# Redesigning an Antibody Fv Against a HicA-Family Toxin

The target is the addiction module toxin, HicA family, from *Heliorestis*.

Target sequence: MKIAHRLPTLSGMDVAKVLCREGFEQRRQKGSHMRFVKVEPKAVFSVTIPGNQKDLKKGTLMGILQQAGLSKEKFLRLLSA

Starting antibody, VH and VL, each numbered sequentially from its first residue: VH: EVQLVESGGGLVQPGGSLRLSCAASGFTFGGSSMHWVRQAPGKGLEWVGWINMNLGFTDYADSVKGRFTISADTSKNTAYLQMNSLRAEDTAVYYCARTGGYLAYWGQGTLVTVSS VL: DIQMTQSPSSLSASVGDRVTITCRASQDISSYLAWYQQKPGKAPKLLIYSADSLQSGVPSRFSGSGSGTDFTLTISSLQPEDFATYYCQQYYDYPLTFGQGTKVEIK

Computed backbone of the complex, before any changes:
Amino acid sequence: MKIAHRLPTLSGMDVAKVLCREGFEQRRQKGSHMRFVKVEPKAVFSVTIPGNQKDLKKGTLMGILQQAGLSKEKFLRLLSA
Amino acid sequence: EVQLVESGGGLVQPGGSLRLSCAASGFTFGGSSMHWVRQAPGKGLEWVGWINMNLGFTDYADSVKGRFTISADTSKNTAYLQMNSLRAEDTAVYYCARTGGYLAYWGQGTLVTVSS
Amino acid sequence: DIQMTQSPSSLSASVGDRVTITCRASQDISSYLAWYQQKPGKAPKLLIYSADSLQSGVPSRFSGSGSGTDFTLTISSLQPEDFATYYCQQYYDYPLTFGQGTKVEIK
Repeated sequence: MKIAHRLPTLSGMDVAKVLCREGFEQRRQKGSHMRFVKVEPKAVFSVTIPGNQKDLKKGTLMGILQQAGLSKEKFLRLLSA
Repeated sequence: EVQLVESGGGLVQPGGSLRLSCAASGFTFGGSSMHWVRQAPGKGLEWVGWINMNLGFTDYADSVKGRFTISADTSKNTAYLQMNSLRAEDTAVYYCARTGGYLAYWGQGTLVTVSS
Repeated sequence: DIQMTQSPSSLSASVGDRVTITCRASQDISSYLAWYQQKPGKAPKLLIYSADSLQSGVPSRFSGSGSGTDFTLTISSLQPEDFATYYCQQYYDYPLTFGQGTKVEIK
């Protein structure tokens, strides 16, 4: 993995924007966690994001990317878009 | 049945302003994204921008940044395209469309003509 | 920005012919590609998404293939109602971009 820069500090809302750009839809979820779903012909992706965290831990972020079916490369591209 | 209906098009002079509306009907505005796509007469399709209706995120094409603003009123199931500093090259049929990155539902379009 | 180039710009074919239209992306877009049909005076209609997934209600004579940079829309047996202009569109990255279109005329 050749990341030239450290990942920036990311909030739950920063990640939510990327998921929306990737075509995820938010479910009606109350409480501290946002739920996002993307339904495709061959797969359903379901992702939960801690909605009240301003600084997501790297492990949490990588878990979210895995649940979303996003490579780190695609995530970073959508983040900067 | 889902319907998207654009309105607000018309003739406007260069430098003028116009606001387009995209009203959804048929069920709740449950999809979160709404896109604006335009087509100049006899030309191809050009993406203008989008809004996430629930969270308020927007992105714009470079050709319209700083002049166009997309907003929404979820209580009315309506998205808006505010167009300022209009130019002749903005002449087009403007469509609203949804959902996600590929666009499964389209309105029938509203014509905007920018001419002196 | 990701440029989408369609080929050919136009074609004429007879009812029953197999028609192919190609679309090339300026960079790898994986399978983030859609195809649209547009008839004169009408809004575009989605045919294919995710490169090869047929939209509900679209006749099975339409199919899509490809991944990465090279994509194809195929009409296996052209029908009179298939007279239209066809557009590809990538949704891998923003801005979303379309090919310039391919006009299909029926002899």

Every structure described here is a model, and every reported effect on binding comes from a computed interface score, not from an experiment.

## Asn52Gln/Leu103Phe in VH

The first candidate changes Asn52, in CDR-H2, to glutamine and Leu103, in CDR-H3, to phenylalanine. Predicted binding is stronger, so both substitutions enter the parent sequence. Asn52 lies against the target's Cys20, and Gln52 keeps that contact while remaining polar and uncharged. Residue 103 has no steady target contact in either form. One backbone hydrogen bond, from VH Ser32 to the target's Glu25, disappears. The listed contacts therefore do not explain the gain, and the two substitutions cannot be credited separately.

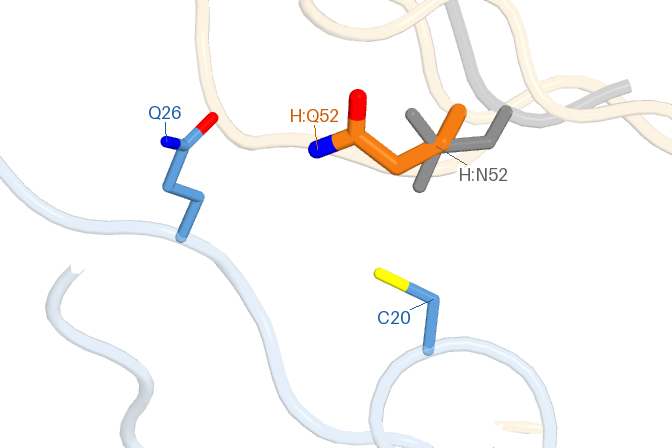
VH Asn52Gln near target residues Cys20 and Gln26, with the old side chain gray, the new one orange and the target blue. Dashes in these pictures mark polar contacts in a single prediction; a bond that most other predictions lack is treated as absent in the text.

## Ser32Glu/Leu55Ser in VH

This candidate places glutamate at position 32 in CDR-H1 and serine at position 55 in CDR-H2. Predicted affinity decreases sharply, and the parent sequence is retained. In the parent, Ser32 sits at the edge of the target's Glu25, while Leu55 rests against Gln26 and Phe36. The model no longer places the variant reliably, so its own contacts cannot be read. A likely contributor is the exchange of a greasy leucine for a small polar serine beside Phe36; a negative charge introduced near Glu25 may also hurt.

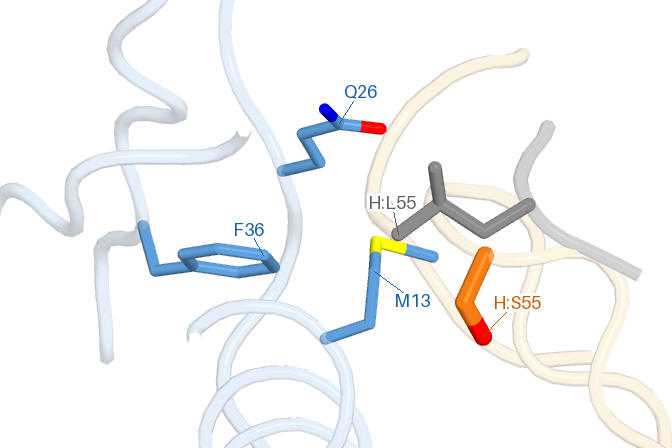
VH Leu55Ser, laid onto the parent pose, near target residues Met13, Gln26 and Phe36.

## Ser32Asp/Gly100Ala in VH with Tyr32His in VL

Three substitutions come together here: Ser32Asp in CDR-H1, Gly100Ala in CDR-H3 and, in VL, Tyr32His in CDR-L1. Together they are predicted to diminish binding, and none is kept. Asp32 brings a negative charge close to the target's Glu25, a probable source of repulsion. VL Tyr32 hydrogen-bonds to Glu22 and lies against it; His32 keeps only a marginal contact. Ala100 does settle against Gly23, but that added contact does not rescue the combination.

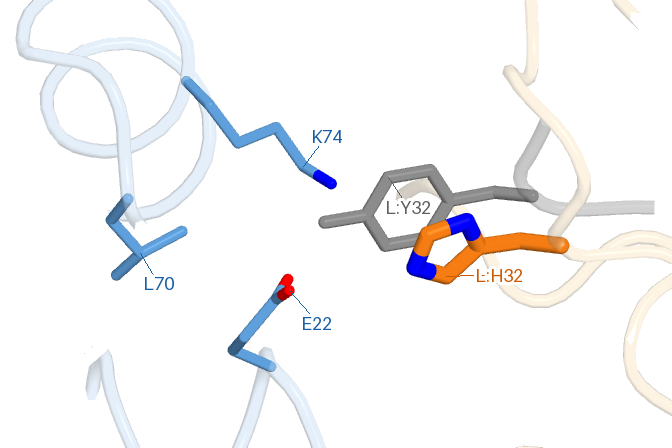
VL Tyr32His near target residues Glu22, Leu70 and Lys74.

## Gln52Asn in VH with Tyr32Arg in VL

This candidate returns VH position 52 to asparagine and puts arginine at VL position 32. Predicted binding is weaker, and the parent sequence stands. Asn52 makes only slight contact with Cys20, where Gln52 sits firmly. VL Arg32 gains salt bridges with the target's Glu22 and Glu40, yet it also lies near Lys38 and Lys74. Repulsion from those two lysines may offset the new attractions. VL Tyr92 also loses its contact with Arg77, and the shares of the two substitutions remain unresolved.

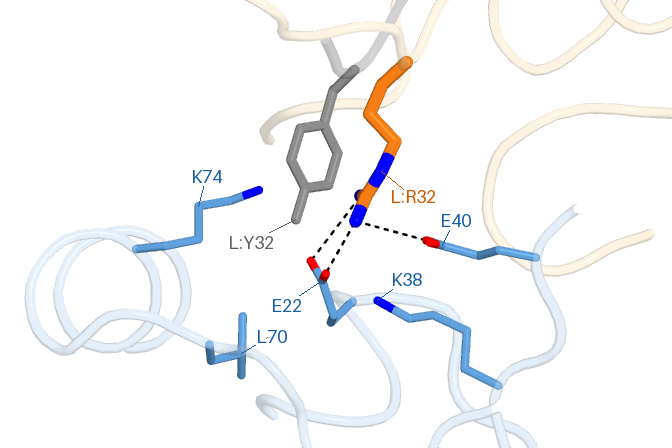
VL Tyr32Arg near target residues Glu22, Lys38, Glu40, Leu70 and Lys74.

## Ser33Asp in VH with Tyr49Phe in VL

Here Ser33 in CDR-H1 becomes aspartate, and Tyr49, a VL framework residue, becomes phenylalanine. The pair is predicted to diminish binding severely, and neither substitution is adopted. Ser33 makes a slight contact with the target's Glu25, and Tyr49 lies against Pro41. No dependable placement emerges for the variant, so the new contacts are unknown. An acidic side chain near Glu25 is a plausible liability, whereas Tyr49Phe removes only a hydroxyl and keeps the aromatic ring.

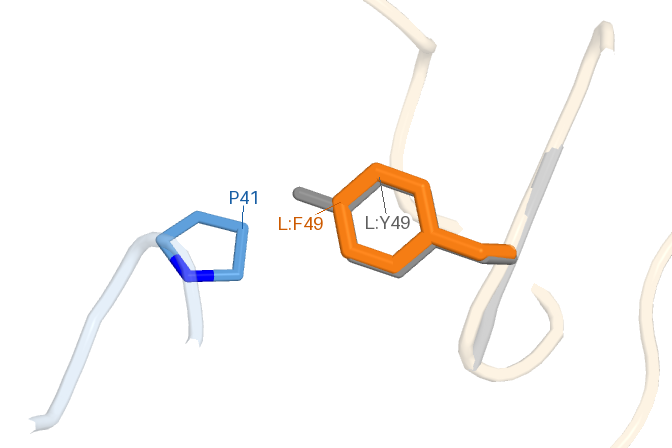
VL Tyr49Phe, laid onto the parent pose, near target residue Pro41.

## Phe57Gln in VH with Tyr49Phe/Tyr94Glu in VL

This candidate combines Phe57Gln in CDR-H2 with two VL substitutions, Tyr49Phe in the framework and Tyr94Glu in CDR-L3. Predicted affinity falls steeply, leaving the parent sequence unchanged. Phe57 covers the target's Met13, Ala16, Lys17 and Cys20. VL Tyr49 touches Pro41, and VL Tyr94 rests on Arg21 while its side chain hydrogen-bonds to that residue's backbone. The modelled pose becomes unreliable. Losing the large aromatic Phe57 from a partly hydrophobic patch is a reasonable suspect, though the three effects are not separated.

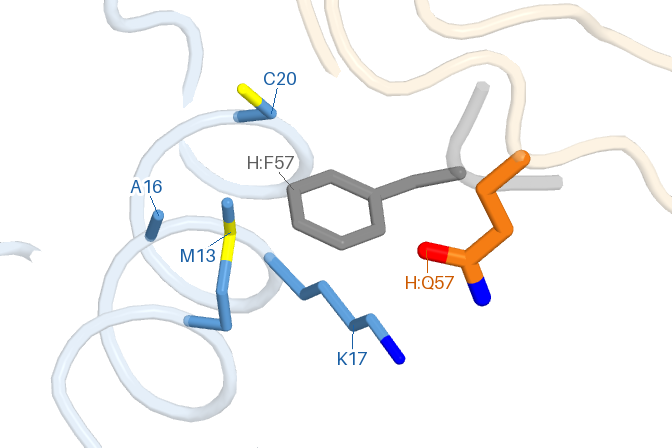
VH Phe57Gln near target residues Met13, Ala16, Lys17 and Cys20.

## Ser33Asn/Gly101Arg in VH

Asparagine replaces Ser33 in CDR-H1, and arginine replaces Gly101 in CDR-H3. The pair is predicted to boost binding, and both substitutions join the parent sequence. Ser33 only grazes Glu25, but the side chain of Asn33 hydrogen-bonds to the backbone of the target's Cys20. Gly101 has no steady contact; Arg101 reaches Arg21, Glu22 and Gly23, hydrogen-bonds to the backbone of Glu22 and forms a salt bridge with its side chain. That charge pairing probably helps, despite nearby Lys38 and Lys74 and a reduced contact between VL Tyr32 and Glu22.

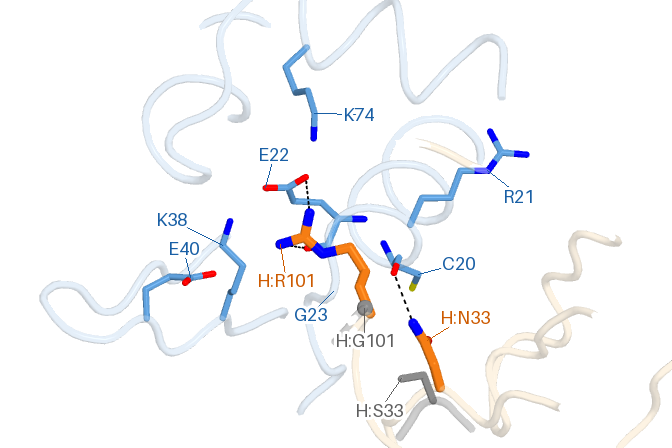
VH Gly101Arg and Ser33Asn near target residues Cys20, Arg21, Glu22, Gly23, Lys38, Glu40 and Lys74.

## Gly31Thr in VH with Tyr32Val/Ser53Gly in VL

The next candidate carries Gly31Thr in CDR-H1, together with Tyr32Val in CDR-L1 and Ser53Gly in CDR-L2 of VL. Predicted binding is far weaker, and all three are set aside. In the parent, Gly31 shares a backbone-to-backbone hydrogen bond with the target's Gln26, VL Tyr32 hydrogen-bonds to Glu22, and VL Ser53 is marginal to Pro41. The variant has no trustworthy pose. Valine cannot replace tyrosine's side-chain hydrogen bond, which may matter, but the contacts do not identify the main cause.

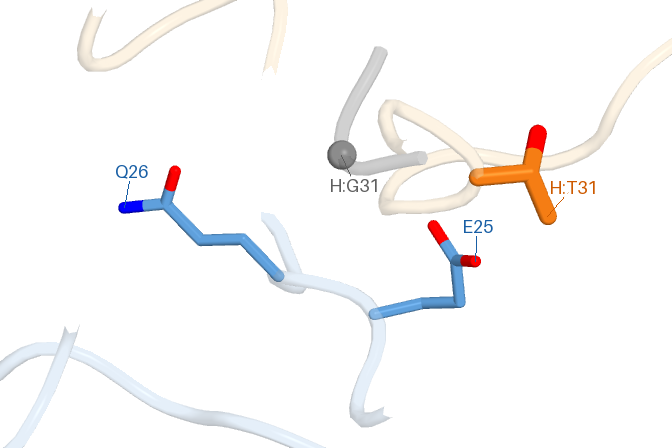
VH Gly31Thr near target residues Glu25 and Gln26.

## Asp59Leu in VH with Tyr94Ser in VL

Leucine replaces VH Asp59 in CDR-H2, and serine replaces VL Tyr94 in CDR-L3. Predicted affinity decreases, so the parent sequence remains in place. Asp59 forms salt bridges with the target's Lys17 and Arg21; Leu59 merely rests on Arg21. VL Tyr94 contacts Arg21, Leu78 and Ala81, while Ser94 keeps only a hydrogen bond to Arg21. New VL contacts, from Tyr92 to Arg77 and from Asp93 to Arg21, do not compensate. Removing a negative charge that faces two basic residues is a likely part of the loss.

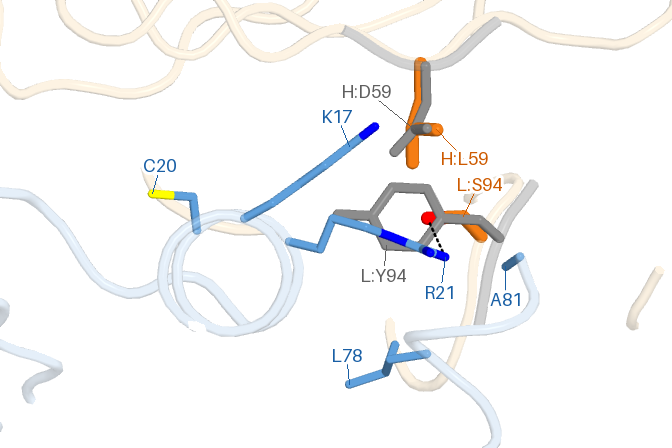
VH Asp59Leu and VL Tyr94Ser near target residues Lys17, Cys20, Arg21, Leu78 and Ala81.

## Gly31Tyr/Ser32His/Thr99Gly in VH

This candidate changes two neighbors in CDR-H1, Gly31 to tyrosine and Ser32 to histidine, and Thr99 in CDR-H3 to glycine. Predicted binding is stronger, and all three substitutions are carried forward. Tyr31 preserves the backbone bond to Gln26, lies over Gln26 and Arg27, and adds a side-chain hydrogen bond to the backbone of Arg28. His32 maintains the hydrogen bond to Glu25 that Ser32 makes. Thr99's own bond to Glu25 is lost, as is VL Tyr32's to Glu22. The broad aromatic surface of Tyr31 plausibly outweighs these losses.

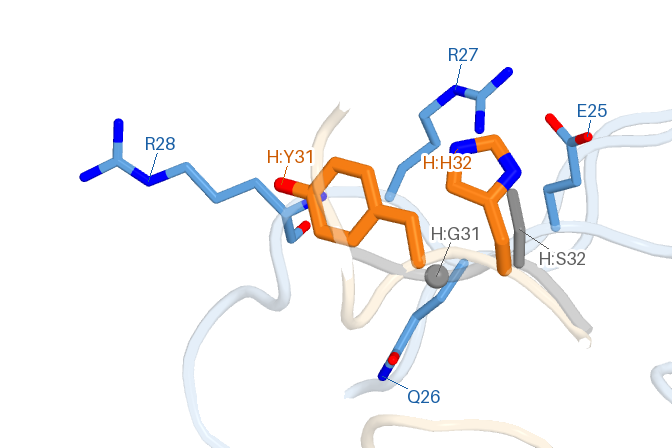
VH Gly31Tyr and Ser32His near target residues Glu25, Gln26, Arg27 and Arg28.

## Asn33Phe in VH with Ser50Glu in VL

Phenylalanine takes position 33 in CDR-H1, and glutamate takes VL position 50 in CDR-L2. The combination is predicted to diminish binding greatly, and the parent sequence persists. Phe33 sits against Cys20 and Phe24 but gives up Asn33's hydrogen bond to the Cys20 backbone. VH Tyr31 loses its hydrogen bonds to Gln26 and Arg28, and His32 loses its bond to Glu25. The bulk of Phe33 may disturb this neighborhood. VL Glu50 still touches Pro41, but now lies near the like-charged Glu40.

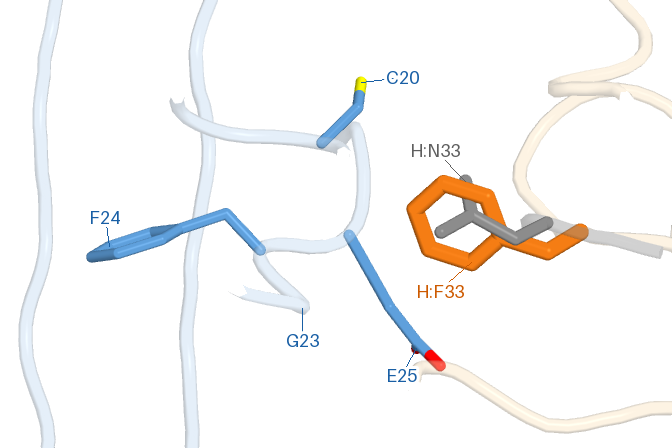
VH Asn33Phe near target residues Cys20, Gly23, Phe24 and Glu25.

## Asn33Gly/Leu55Ile in VH

Glycine now replaces Asn33, while isoleucine replaces Leu55 in CDR-H2. Predicted affinity drops substantially, and neither substitution is retained. Gly33 has no side chain to bond with the Cys20 backbone. Leu55 touches Gln26, Met34 and Phe36, but Ile55 keeps only Phe36. Elsewhere, VH Thr58 and Asp59 lose their bonds to Lys17. Isoleucine is as hydrophobic as leucine but differently branched, so shape may matter here; the pairing with Asn33Gly leaves that uncertain.

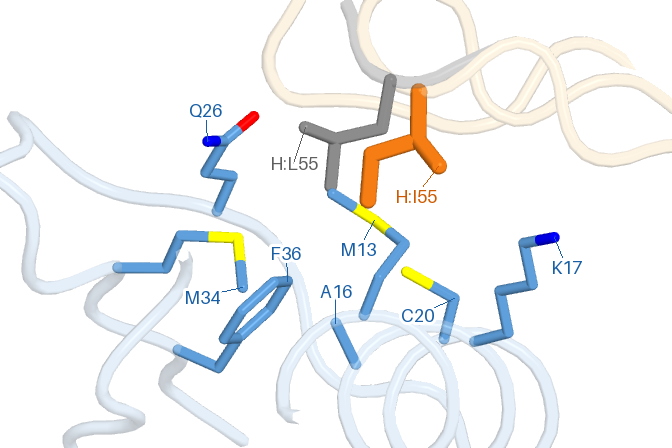
VH Leu55Ile near target residues Met13, Ala16, Lys17, Cys20, Gln26, Met34 and Phe36.

## Leu55Gly/Gly100Ala in VH

This candidate pairs Leu55Gly in CDR-H2 with Gly100Ala in CDR-H3. Predicted binding is much weaker, and the parent sequence holds. Gly55 abandons Gln26, Met34 and Phe36 altogether, an expected consequence of deleting a hydrophobic side chain. Ala100 gains contact with Gly23 and Glu25, but the hydrogen bonds of Tyr31 to Gln26 and Arg28, and of Asn33 to Cys20, vanish. The regained VL Tyr32 bond to Glu22 does not make up the difference.

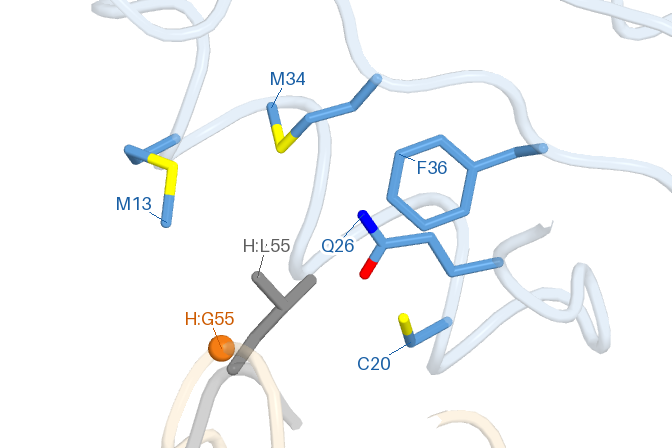
VH Leu55Gly near target residues Met13, Cys20, Gln26, Met34 and Phe36.

## Tyr31Gln/Gln52Glu/Arg101Ser in VH

Three VH loops change at once: Tyr31Gln in CDR-H1, Gln52Glu in CDR-H2 and Arg101Ser in CDR-H3. Predicted affinity decreases drastically, and none of the three is accepted. The parent's Tyr31 covers Gln26 and Arg27, Gln52 lies against Cys20, and Arg101 pairs with Glu22. The variant's pose is too uncertain to show what replaces these contacts. Loss of Tyr31's aromatic surface and Arg101's positive charge could both contribute, but their shares are unknown.

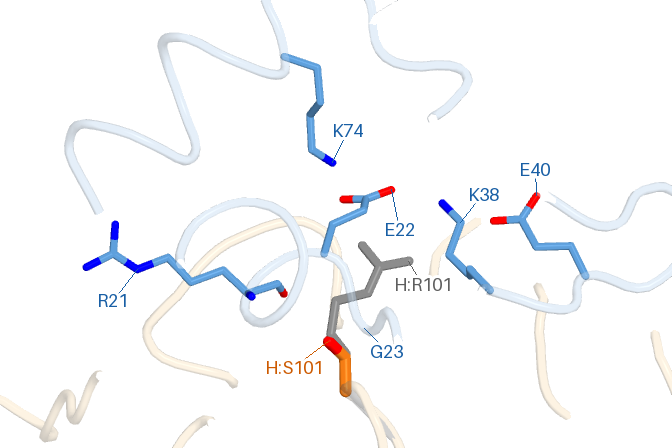
VH Arg101Ser, laid onto the parent pose, near target residues Arg21, Glu22, Gly23, Lys38, Glu40 and Lys74.

## Gly30His/Phe57Asp in VH with Tyr32Glu in VL

Gly30 in CDR-H1 becomes histidine, Phe57 in CDR-H2 becomes aspartate, and VL Tyr32 becomes glutamate. Predicted binding is far weaker, so the parent sequence stays. His30, like Gly30, contacts Gln26 only slightly. Asp57 gains a salt bridge with Arg21 and still touches Lys17, but gives up Met13, Ala16 and Cys20. VL Glu32 pairs with Lys74 yet faces the like-charged Glu22. The new charge pairs probably do not repay the lost hydrophobic cover from Phe57.

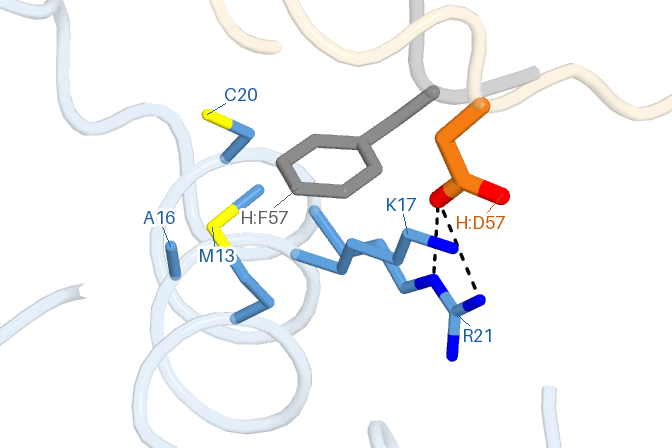
VH Phe57Asp near target residues Met13, Ala16, Lys17, Cys20 and Arg21.

## Asn33Ala/Arg101Ser in VH

Alanine replaces Asn33, and serine replaces Arg101. Predicted affinity is essentially unchanged, and the parent sequence is kept. Ala33 loses the hydrogen bond to the Cys20 backbone, and Ser101 exchanges the Glu22 salt bridge for a hydrogen bond to the Arg21 backbone. VL Tyr32 regains its contacts with Glu22, and VL Gln27 bonds to Arg77, while a few other contacts fade. These gains may balance the losses, which suggests that neither Asn33 nor Arg101 is indispensable.

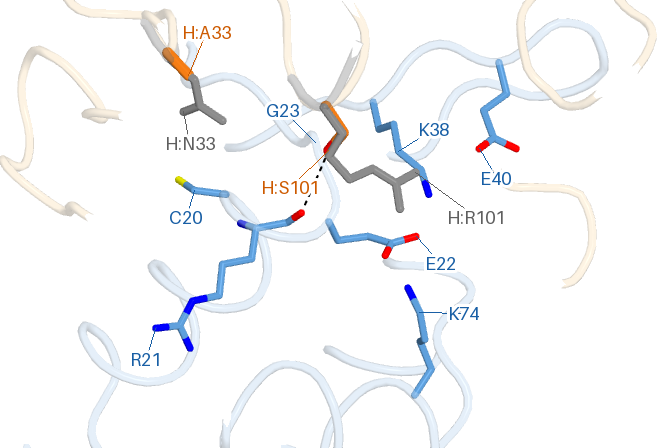
VH Arg101Ser and Asn33Ala near target residues Cys20, Arg21, Glu22, Gly23, Lys38, Glu40 and Lys74.

## The Best Predicted Design

The best design is the candidate that introduces Gly31Tyr/Ser32His/Thr99Gly, which also carries Asn52Gln, Leu103Phe, Ser33Asn and Gly101Arg. Its predicted binding is far stronger than that of the starting antibody, and its VL is unaltered.

Final antibody, VH and VL: VH: EVQLVESGGGLVQPGGSLRLSCAASGFTFGYHNMHWVRQAPGKGLEWVGWIQMNLGFTDYADSVKGRFTISADTSKNTAYLQMNSLRAEDTAVYYCARGGRYFAYWGQGTLVTVSS VL: DIQMTQSPSSLSASVGDRVTITCRASQDISSYLAWYQQKPGKAPKLLIYSADSLQSGVPSRFSGSGSGTDFTLTISSLQPEDFATYYCQQYYDYPLTFGQGTKVEIK

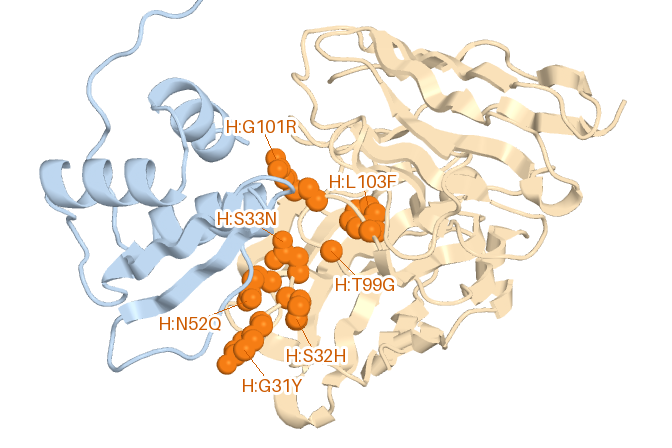
The whole final complex, with the target pale blue, the binder pale orange, and side chains that differ from the start shown as orange spheres.

## What This Target Wants from a Binder

The predictions favor a hydrophobic core in CDR-H2. Phe57 covers Met13, Ala16, Lys17 and Cys20, and Leu55 reaches Gln26, Met34 and Phe36. Every polar, charged, smaller or reshaped replacement tried at these positions accompanies a large predicted loss, although always alongside other substitutions. Uncharged Gln52 suits the neighboring Cys20 surface.

Around that core, charge should complement the target. Asp59 suits Lys17 and Arg21, and Arg101 can pair with Glu22, though the neutral Asn33Ala/Arg101Ser result shows that other arrangements may serve. Acidic residues at VH 32 or 33, near Glu25, are best avoided.

In CDR-H1, tyrosine at position 31 appears favorable over Gln26 and Arg27, with histidine at 32 beside Glu25. Asn33 fits, but phenylalanine and glycine there coincide with large losses.

In VL, the predictions favor keeping Tyr94 against Arg21 and Tyr49 against Pro41. Tyr32 is a softer case: all four replacements occur in weaker candidates, yet its contact with Glu22 also fades in stronger ones. Because most substitutions are tested together, these are preferences to test, not rules.